The surface we are looking at is made of a few strands, short helices and a long, proline-rich stretch near the end of the target's chain. The target is an abasic site processing protein from Bacteroidota, possibly just one domain of it, and the binder covering this surface is a 124-residue nanobody.

Target sequence: MCGRYSFAPKPKQLDAQMRDVQRPLELKISFNIAPTHTAYVIANNLPGQLQTMEWGLVPHWSTDGKNSGKLINARAEGIEEKPSFREAIHSKRCLVLADSFYEWRTEPGGRKIPYRIFPKNGDLLFMAGVWDEWKKGGEIKRTFSIITTTPNQEMSALHNRMPVILPDEKAQQLWLSSSFEEALALLHPVPDDSLSMYRVSEKLNKPGYDESDLHAALPEQPTLF

Starting nanobody: QVQLQESGGGLVQAGESLRLSCAASGGDFKLIAMGWFRQAPGKEREFVASINYIDDSEYAMDFVKGRFTISRDNSKNTLYLQMNSLKPEDTAVYYCAAIARLSPNSPRPNRSYWGQGTQVTVSS

Co-folded model of the target and the binder:
């Protein structure tokens, strides 16, 4: 389950990968984006600009419009059949922007060790997502889910799922604009050896903690075992 | 196999400066991150500062911000820690650490490496 990520881009990444995207003068940075948080996406309704949406999809047919944080992920397998996602996968696709995401490795005894995962080449992450728009009484709520798939080789050591990552501009544009069948063909893991990772502080486990030290690498200590 | 060699520790008076160095050497490897940790007597080893070699980001703990500066010289595979305005509370063994991939095009996991440590003692 992909339940935590960060958006702290460097100017060089913005210049290389978001040159043609309309965006605020000052981007809001977070090292610890959690379920129900507001985050940046590029959505197919306005593909040339950054938007903010709430993480945790609220289907347009929801009676109360509450975001429980339970629909933060959509499994690529069978996504076209799931009531919460089947309409969105056809007509409401987005790119979820990150510089890294986090996953926990479960150790014997149940302790969970957090890792920061990011592209080996230093690029920003564009994760495939679906979004929806809930309306009631003039209120509009836009929300999204991150699509997940089976892990590639390096991710399989950590977890049995990974986000669908769209690694280049061609894949990103196809995701936003192509037919349903072409979009589904993109829903697979990135190739082996696409990602780097390292252990990070367990302060990540506190959803309200949002400091840059969450990106600091914590090497394994050989003298502690 | 990556080997880390620290140098630059010593005894100084409060308010003085030291510069720590850590040279990384060994076979064919790619650095993912390097950093400094410290361990005072009777305490757990704690993070001080690091550099991510993929995106050049620098990270430091609040207790050293404004006093310590991390930097690197890629031509020498060397990491530095410039330690200014030293306090007795900074007294510790300072360890260099690295995360590296031994086969840059292989899906093998990153490995962690530690130096032997260098003593920094700050007297009042």

The structures here are computed, and so is every change in binding; nothing has been measured. Numbering runs straight along each chain rather than following an antibody scheme.

At the outset, the nanobody's framework and CDR3 lie against the target from Ala216 to Pro222, while CDR2 reaches the target's Lys10, Phe118 and Tyr198. At each step a script makes substitutions in the best nanobody so far, which we call the parent.

## Step 1: S57T, Y59P, I99M

In the parent, Ser57 hydrogen-bonds to the target's Lys10, Tyr59 rests on its His215 and Ala216, and Ile99 lies against its Tyr198 and Pro219. Changing all three is predicted to be damaging, so we keep the parent.

The variant has no reliable placement on the target. Proline may disturb the CDR2 strand as well as removing an aromatic ring, but we cannot separate the three effects.

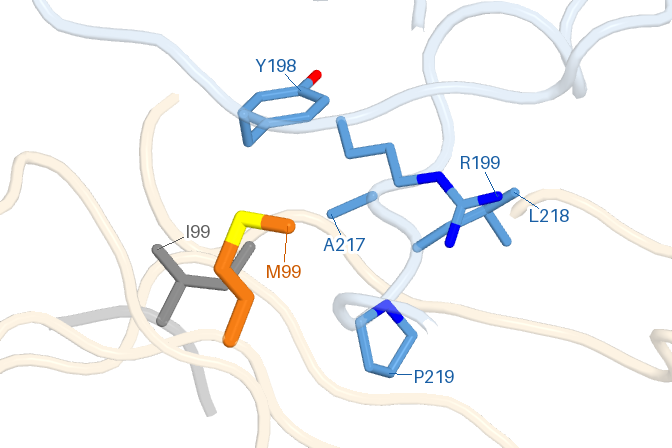
I99M beside target residues including Tyr198 and Pro219, with the old side chain gray, the new one orange and the target blue. Dashes in these pictures mark polar contacts in a single prediction; the text counts only contacts that most of the models share.

## Step 2: A33G, P104R

Ala33 in CDR1 grazes the target's Ala217, and Pro104 in CDR3 grazes its Lys120 and Asp193. The calculation strongly disfavors this pair, and it is dropped.

No dependable complex emerges, and such light contacts hardly explain why. Perhaps glycine loosens CDR1, or arginine sits poorly near the target's lysine.

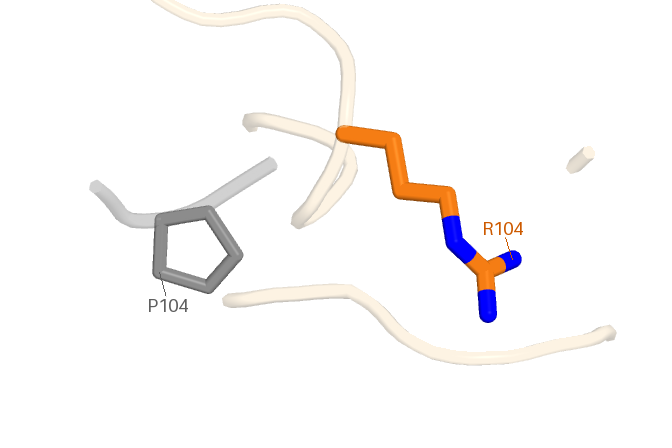
P104R, with the variant laid onto the parent's pose and no target residue near enough to draw.

## Step 3: N52Y, P104R

P104R now comes with a change at Asn52, the CDR2 residue that hydrogen-bonds to the target's Tyr198. By the model, this variant is far less likely to bind, and the parent stays.

Its position on the target is again uncertain. Tyrosine may be too bulky for the asparagine's place, though P104R is shared with step 2 and could contribute to both results.

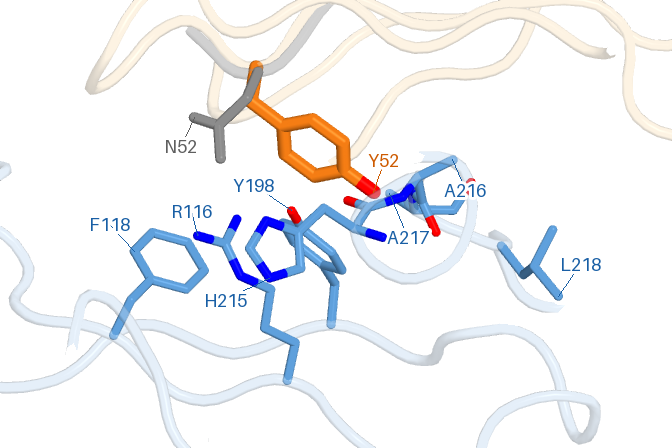
N52Y, with the variant laid onto the parent's pose, among target residues including Phe118, Tyr198 and Ala217.

## Step 4: A33P, I54T, Y59Q

Here the nanobody's Ala33 lightly meets the target's Ala217, Ile54 leans on the target's Phe118, and Tyr59 covers its His215 and Ala216. The variant is far inferior by the score and is set aside.

We have no trustworthy pose to inspect. Two nonpolar contact surfaces give way to smaller, polar side chains, which plausibly costs packing, and proline may also strain CDR1.

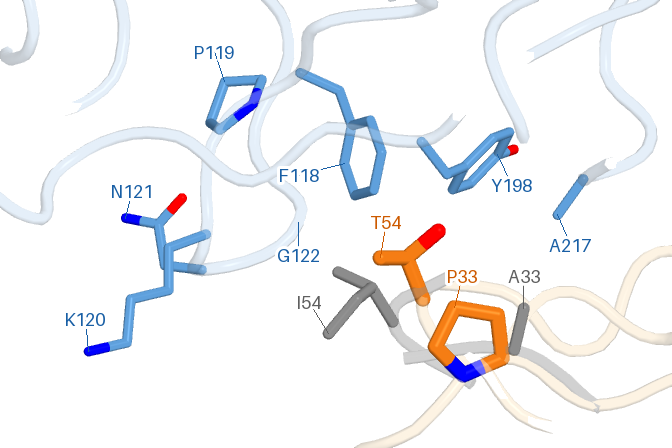
I54T and A33P, with the variant laid onto the parent's pose, near target residues including Phe118, Tyr198 and Ala217.

## Step 5: P109A

Pro109 in CDR3 has no lasting contact with the target. Alanine is predicted to be tolerated, with no real gain, so the parent is unchanged.

The alanine makes no steady contact either, and the loop seems able to do without this proline's rigidity.

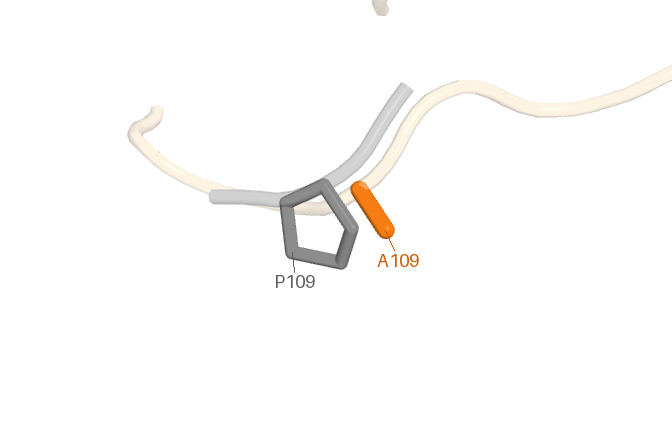
P109A, with no target residue close enough to show.

## Step 6: I54P, S57M, S112P

The nanobody's Ile54 contacts the target's Phe118, and Ser57 bonds to its Lys10. Ser112 in CDR3 sits against the target's Pro219 and Glu220, hydrogen-bonding to the latter's backbone. The calculation disfavors the set, and we leave it behind.

The model cannot place this variant with confidence. Proline has no hydrogen-bond donor and methionine is a poor partner for lysine, so both polar links are probably at risk, along with the shape of CDR2.

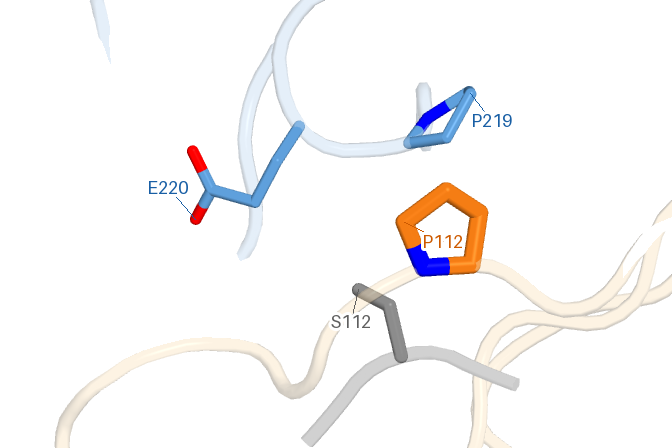
S112P next to the target's Pro219 and Glu220.

## Step 7: R101Q

Arg101 in CDR3 forms a salt bridge with the target's Asp193. Replacing it with glutamine is predicted to be advantageous, and this variant becomes the parent.

Gln101 hydrogen-bonds to the target's Lys120 instead. An exposed salt bridge is often worth little, and a neutral amide may suit a patch holding both charges better than arginine, which would repel the lysine.

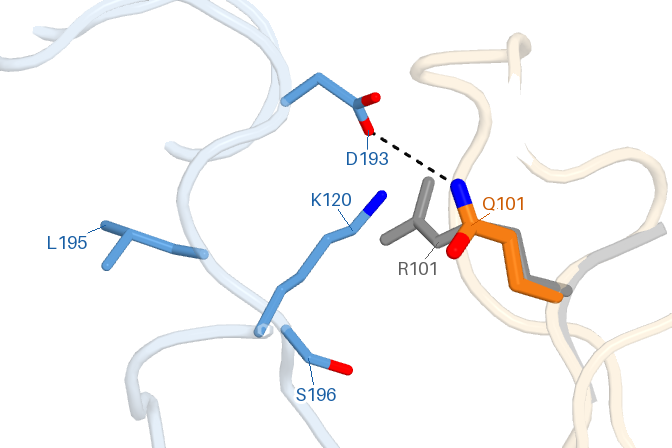
R101Q with the target's Lys120, Asp193, Leu195 and Ser196.

## Step 8: S50M, I99W, S112Y

Ser50 in CDR2 just brushes the target's Ala216 and Ala217. The nanobody's Ile99 and Ser112 both touch the target's Pro219, with Ile99 also on its Tyr198 and Ser112 bonded to its Glu220 backbone. The model makes this variant much less likely to bind, so we stay with the R101Q parent.

No convincing pose is found. All three side chains grow, and crowding against the target's chain is a reasonable guess.

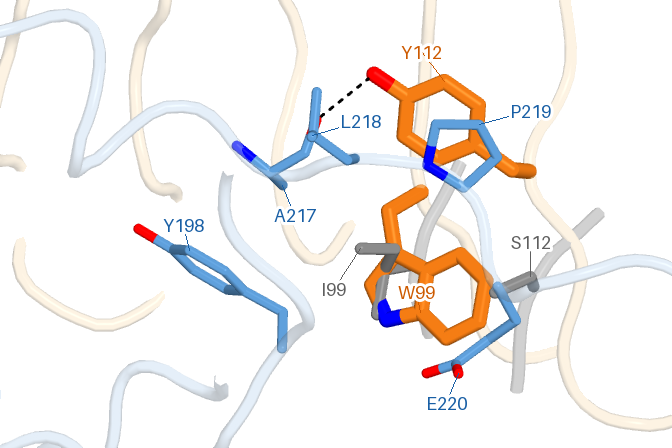
S112Y and I99W beside the target's Tyr198 and its stretch from Ala217 to Glu220.

## Step 9: K30S, P104T, P107G

Lys30 in CDR1 skims the target's Lys120. In CDR3, Pro104 skims the target's Asp193, and Pro107 rests on its Gln153. By the score this variant is superior, and all three substitutions are carried forward.

Ser30 and Thr104 have no steady partners, and Gly107 only brushes Gln153. The nanobody's Ile99 gains the target's Leu218, but Phe37 loses that residue, Phe47 loses the target's Ala216, and Gln101 loses its hydrogen bond. These contacts do not explain the gain. Removing a positive charge near Lys120 may help, as may a freer CDR3.

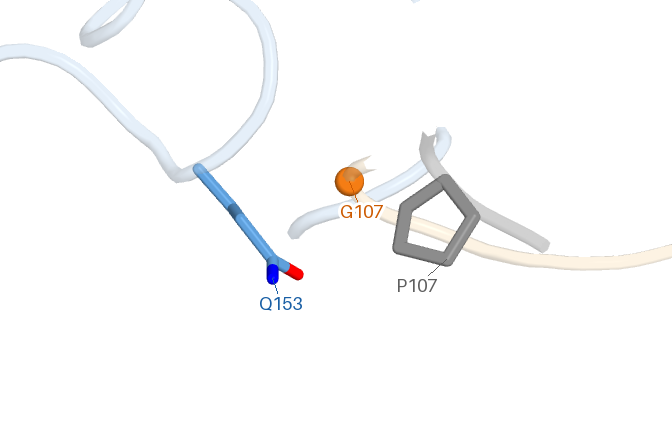
P107G near the target's Gln153, with the old binder laid onto the new pose.

## Step 10: D55E, N105R

Asp55 in CDR2 lies against the target's Lys10, while Asn105 in CDR3 has no regular partner. The pair is favored by the calculation and gives us a new parent.

Glu55 forms a salt bridge with the target's Arg116 and packs against its Phe118, although it also approaches the like-charged Asp99. Arg105 makes no steady contact. The nanobody's Phe37 and Phe47 recover their lost contacts, Ile54 adds the target's Lys120, and Ile99 releases its Leu218. Glutamate's extra reach is an appealing explanation, but it is not tested alone.

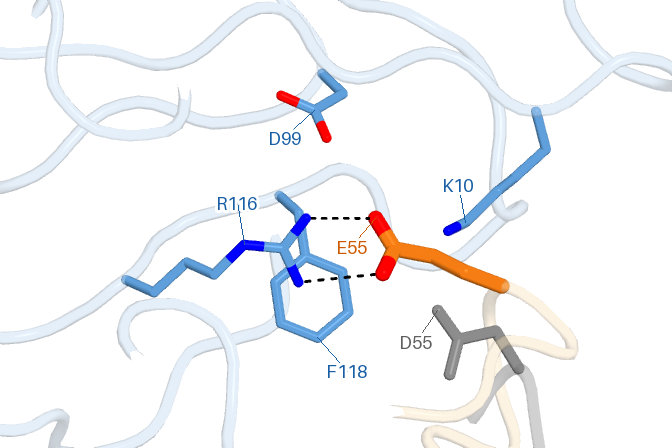
D55E among the target's Lys10, Asp99, Arg116 and Phe118.

## Step 11: N110I, R111Q

In CDR3, Asn110 hydrogen-bonds to the backbone of the target's Met197, and Arg111 has no stable contact. The calculation neither favors nor disfavors the pair, so the parent stands.

Ile110 merely grazes the target's Ser196 and Met197, and Gln111 stays unengaged. The hydrogen bond appears dispensable, at least in this combination.

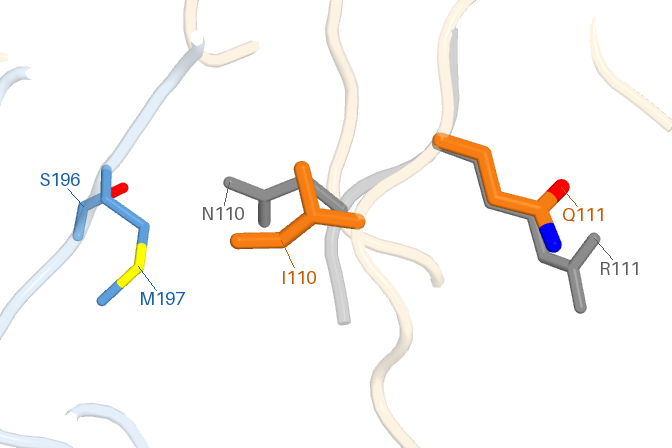
N110I and R111Q with the target's Ser196 and Met197.

## Step 12: G107K

Gly107 has no persistent target contact in the current parent. Lysine here is predicted to be tolerated, without advantage, and is not kept.

It lightly touches the target's Ala157. Elsewhere, the nanobody's Trp114 picks up the target's Phe225, while Ile99 loses its Tyr198. Position 107 probably lies at the rim, with room for a long side chain.

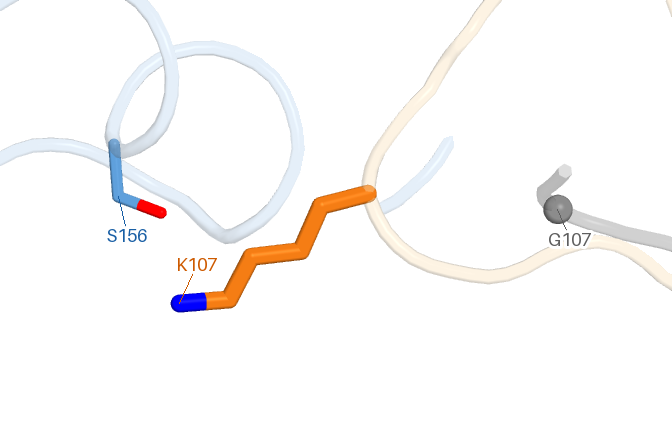
G107K near the target's Ser156, with the old binder laid onto the new pose.

## Step 13: E58T, N110I

Glu58 in CDR2 has no steady partner, and Asn110 holds the target's Met197 backbone. This variant is inferior by the score, and we retain the parent.

Thr58 finds no partner, and Ile110 again just brushes the target's Ser196 and Met197. The nanobody's Gln101 regains its bond to the target's Lys120, while Trp114 loses the target's Gln221. Comparison with step 11 casts suspicion on E58T, but R111Q might have offset a cost there, and the contacts do not settle it.

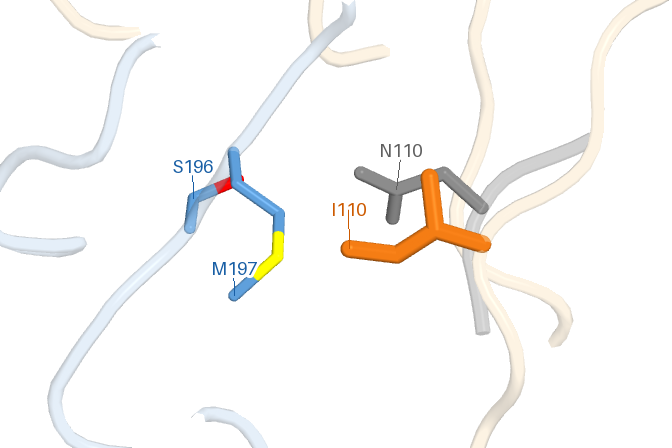
N110I beside the target's Ser196 and Met197.

## Step 14: Y53W, L102V, P109A

The nanobody's Tyr53, Leu102 and Pro109 all lack lasting target contacts. By the model, the variant is about as likely to bind as the parent, which we keep.

The replacements also stay unengaged, which may be why they matter little. The nanobody's Asn52 gains the target's Phe118 and Gln101 bonds to its Lys120, while Phe37 and Met61 lose the target's Leu218 and Asp213, respectively.

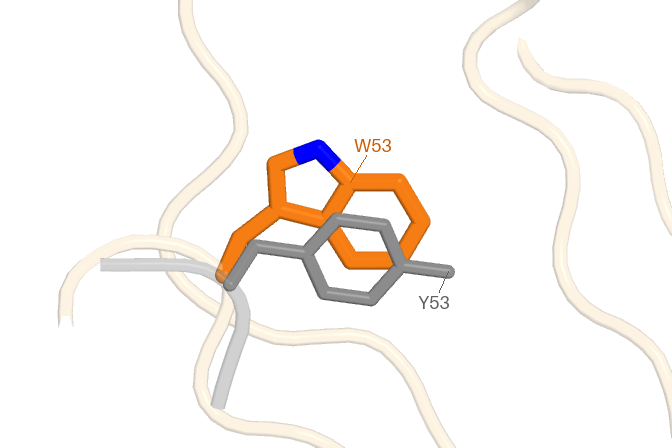
Y53W, with no target residue within drawing range.

## What this target wants

The best design comes from step 10 and carries K30S, D55E, R101Q, P104T, N105R and P107G. It is far superior to the start by the score, and its interface is predicted with confidence.

Final nanobody: QVQLQESGGGLVQAGESLRLSCAASGGDFSLIAMGWFRQAPGKEREFVASINYIEDSEYAMDFVKGRFTISRDNSKNTLYLQMNSLKPEDTAVYYCAAIAQLSTRSGRPNRSYWGQGTQVTVSS

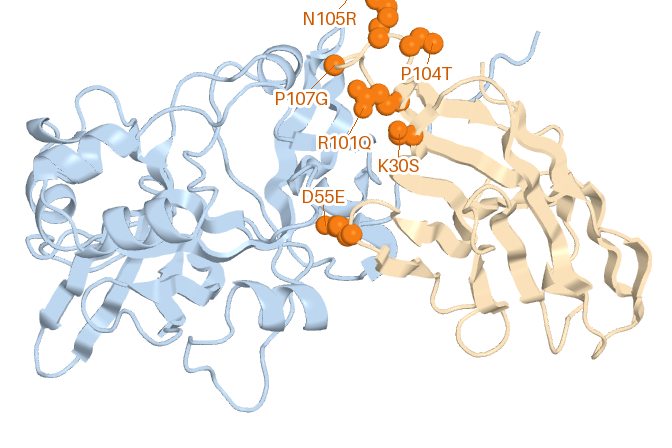
The whole final complex, with the target pale blue, the binder pale orange and side chains that differ from the start as orange spheres.

The predictions favor a nonpolar bed for the target's Ala216 to Pro222, supplied by the nanobody's Phe37, Phe47, Ala97, Ile99 and Trp114. Ser112 and Trp114 add hydrogen bonds to the target's Glu220 backbone. The target's Tyr198 takes packing from the nanobody's Ile32 and Ile99 and a hydrogen bond from Asn52, while the nanobody's Tyr59 covers the target's Ser212 and His215.

Around the target's Arg116, Phe118 and Lys120, the calculation favors a design with nonpolar Ile54, a long acidic side chain at 55, and neutral residues at 30 and 101. Only glutamine at 101 is shown to improve the prediction on its own.

The predictions argue against larger side chains at nanobody positions 50, 52, 99 and 112, proline at 33, 54, 59 or 112, and arginine at 104, though each of these is tested only alongside other substitutions. Positions 53, 102, 107 and 109 appear to leave room for variation.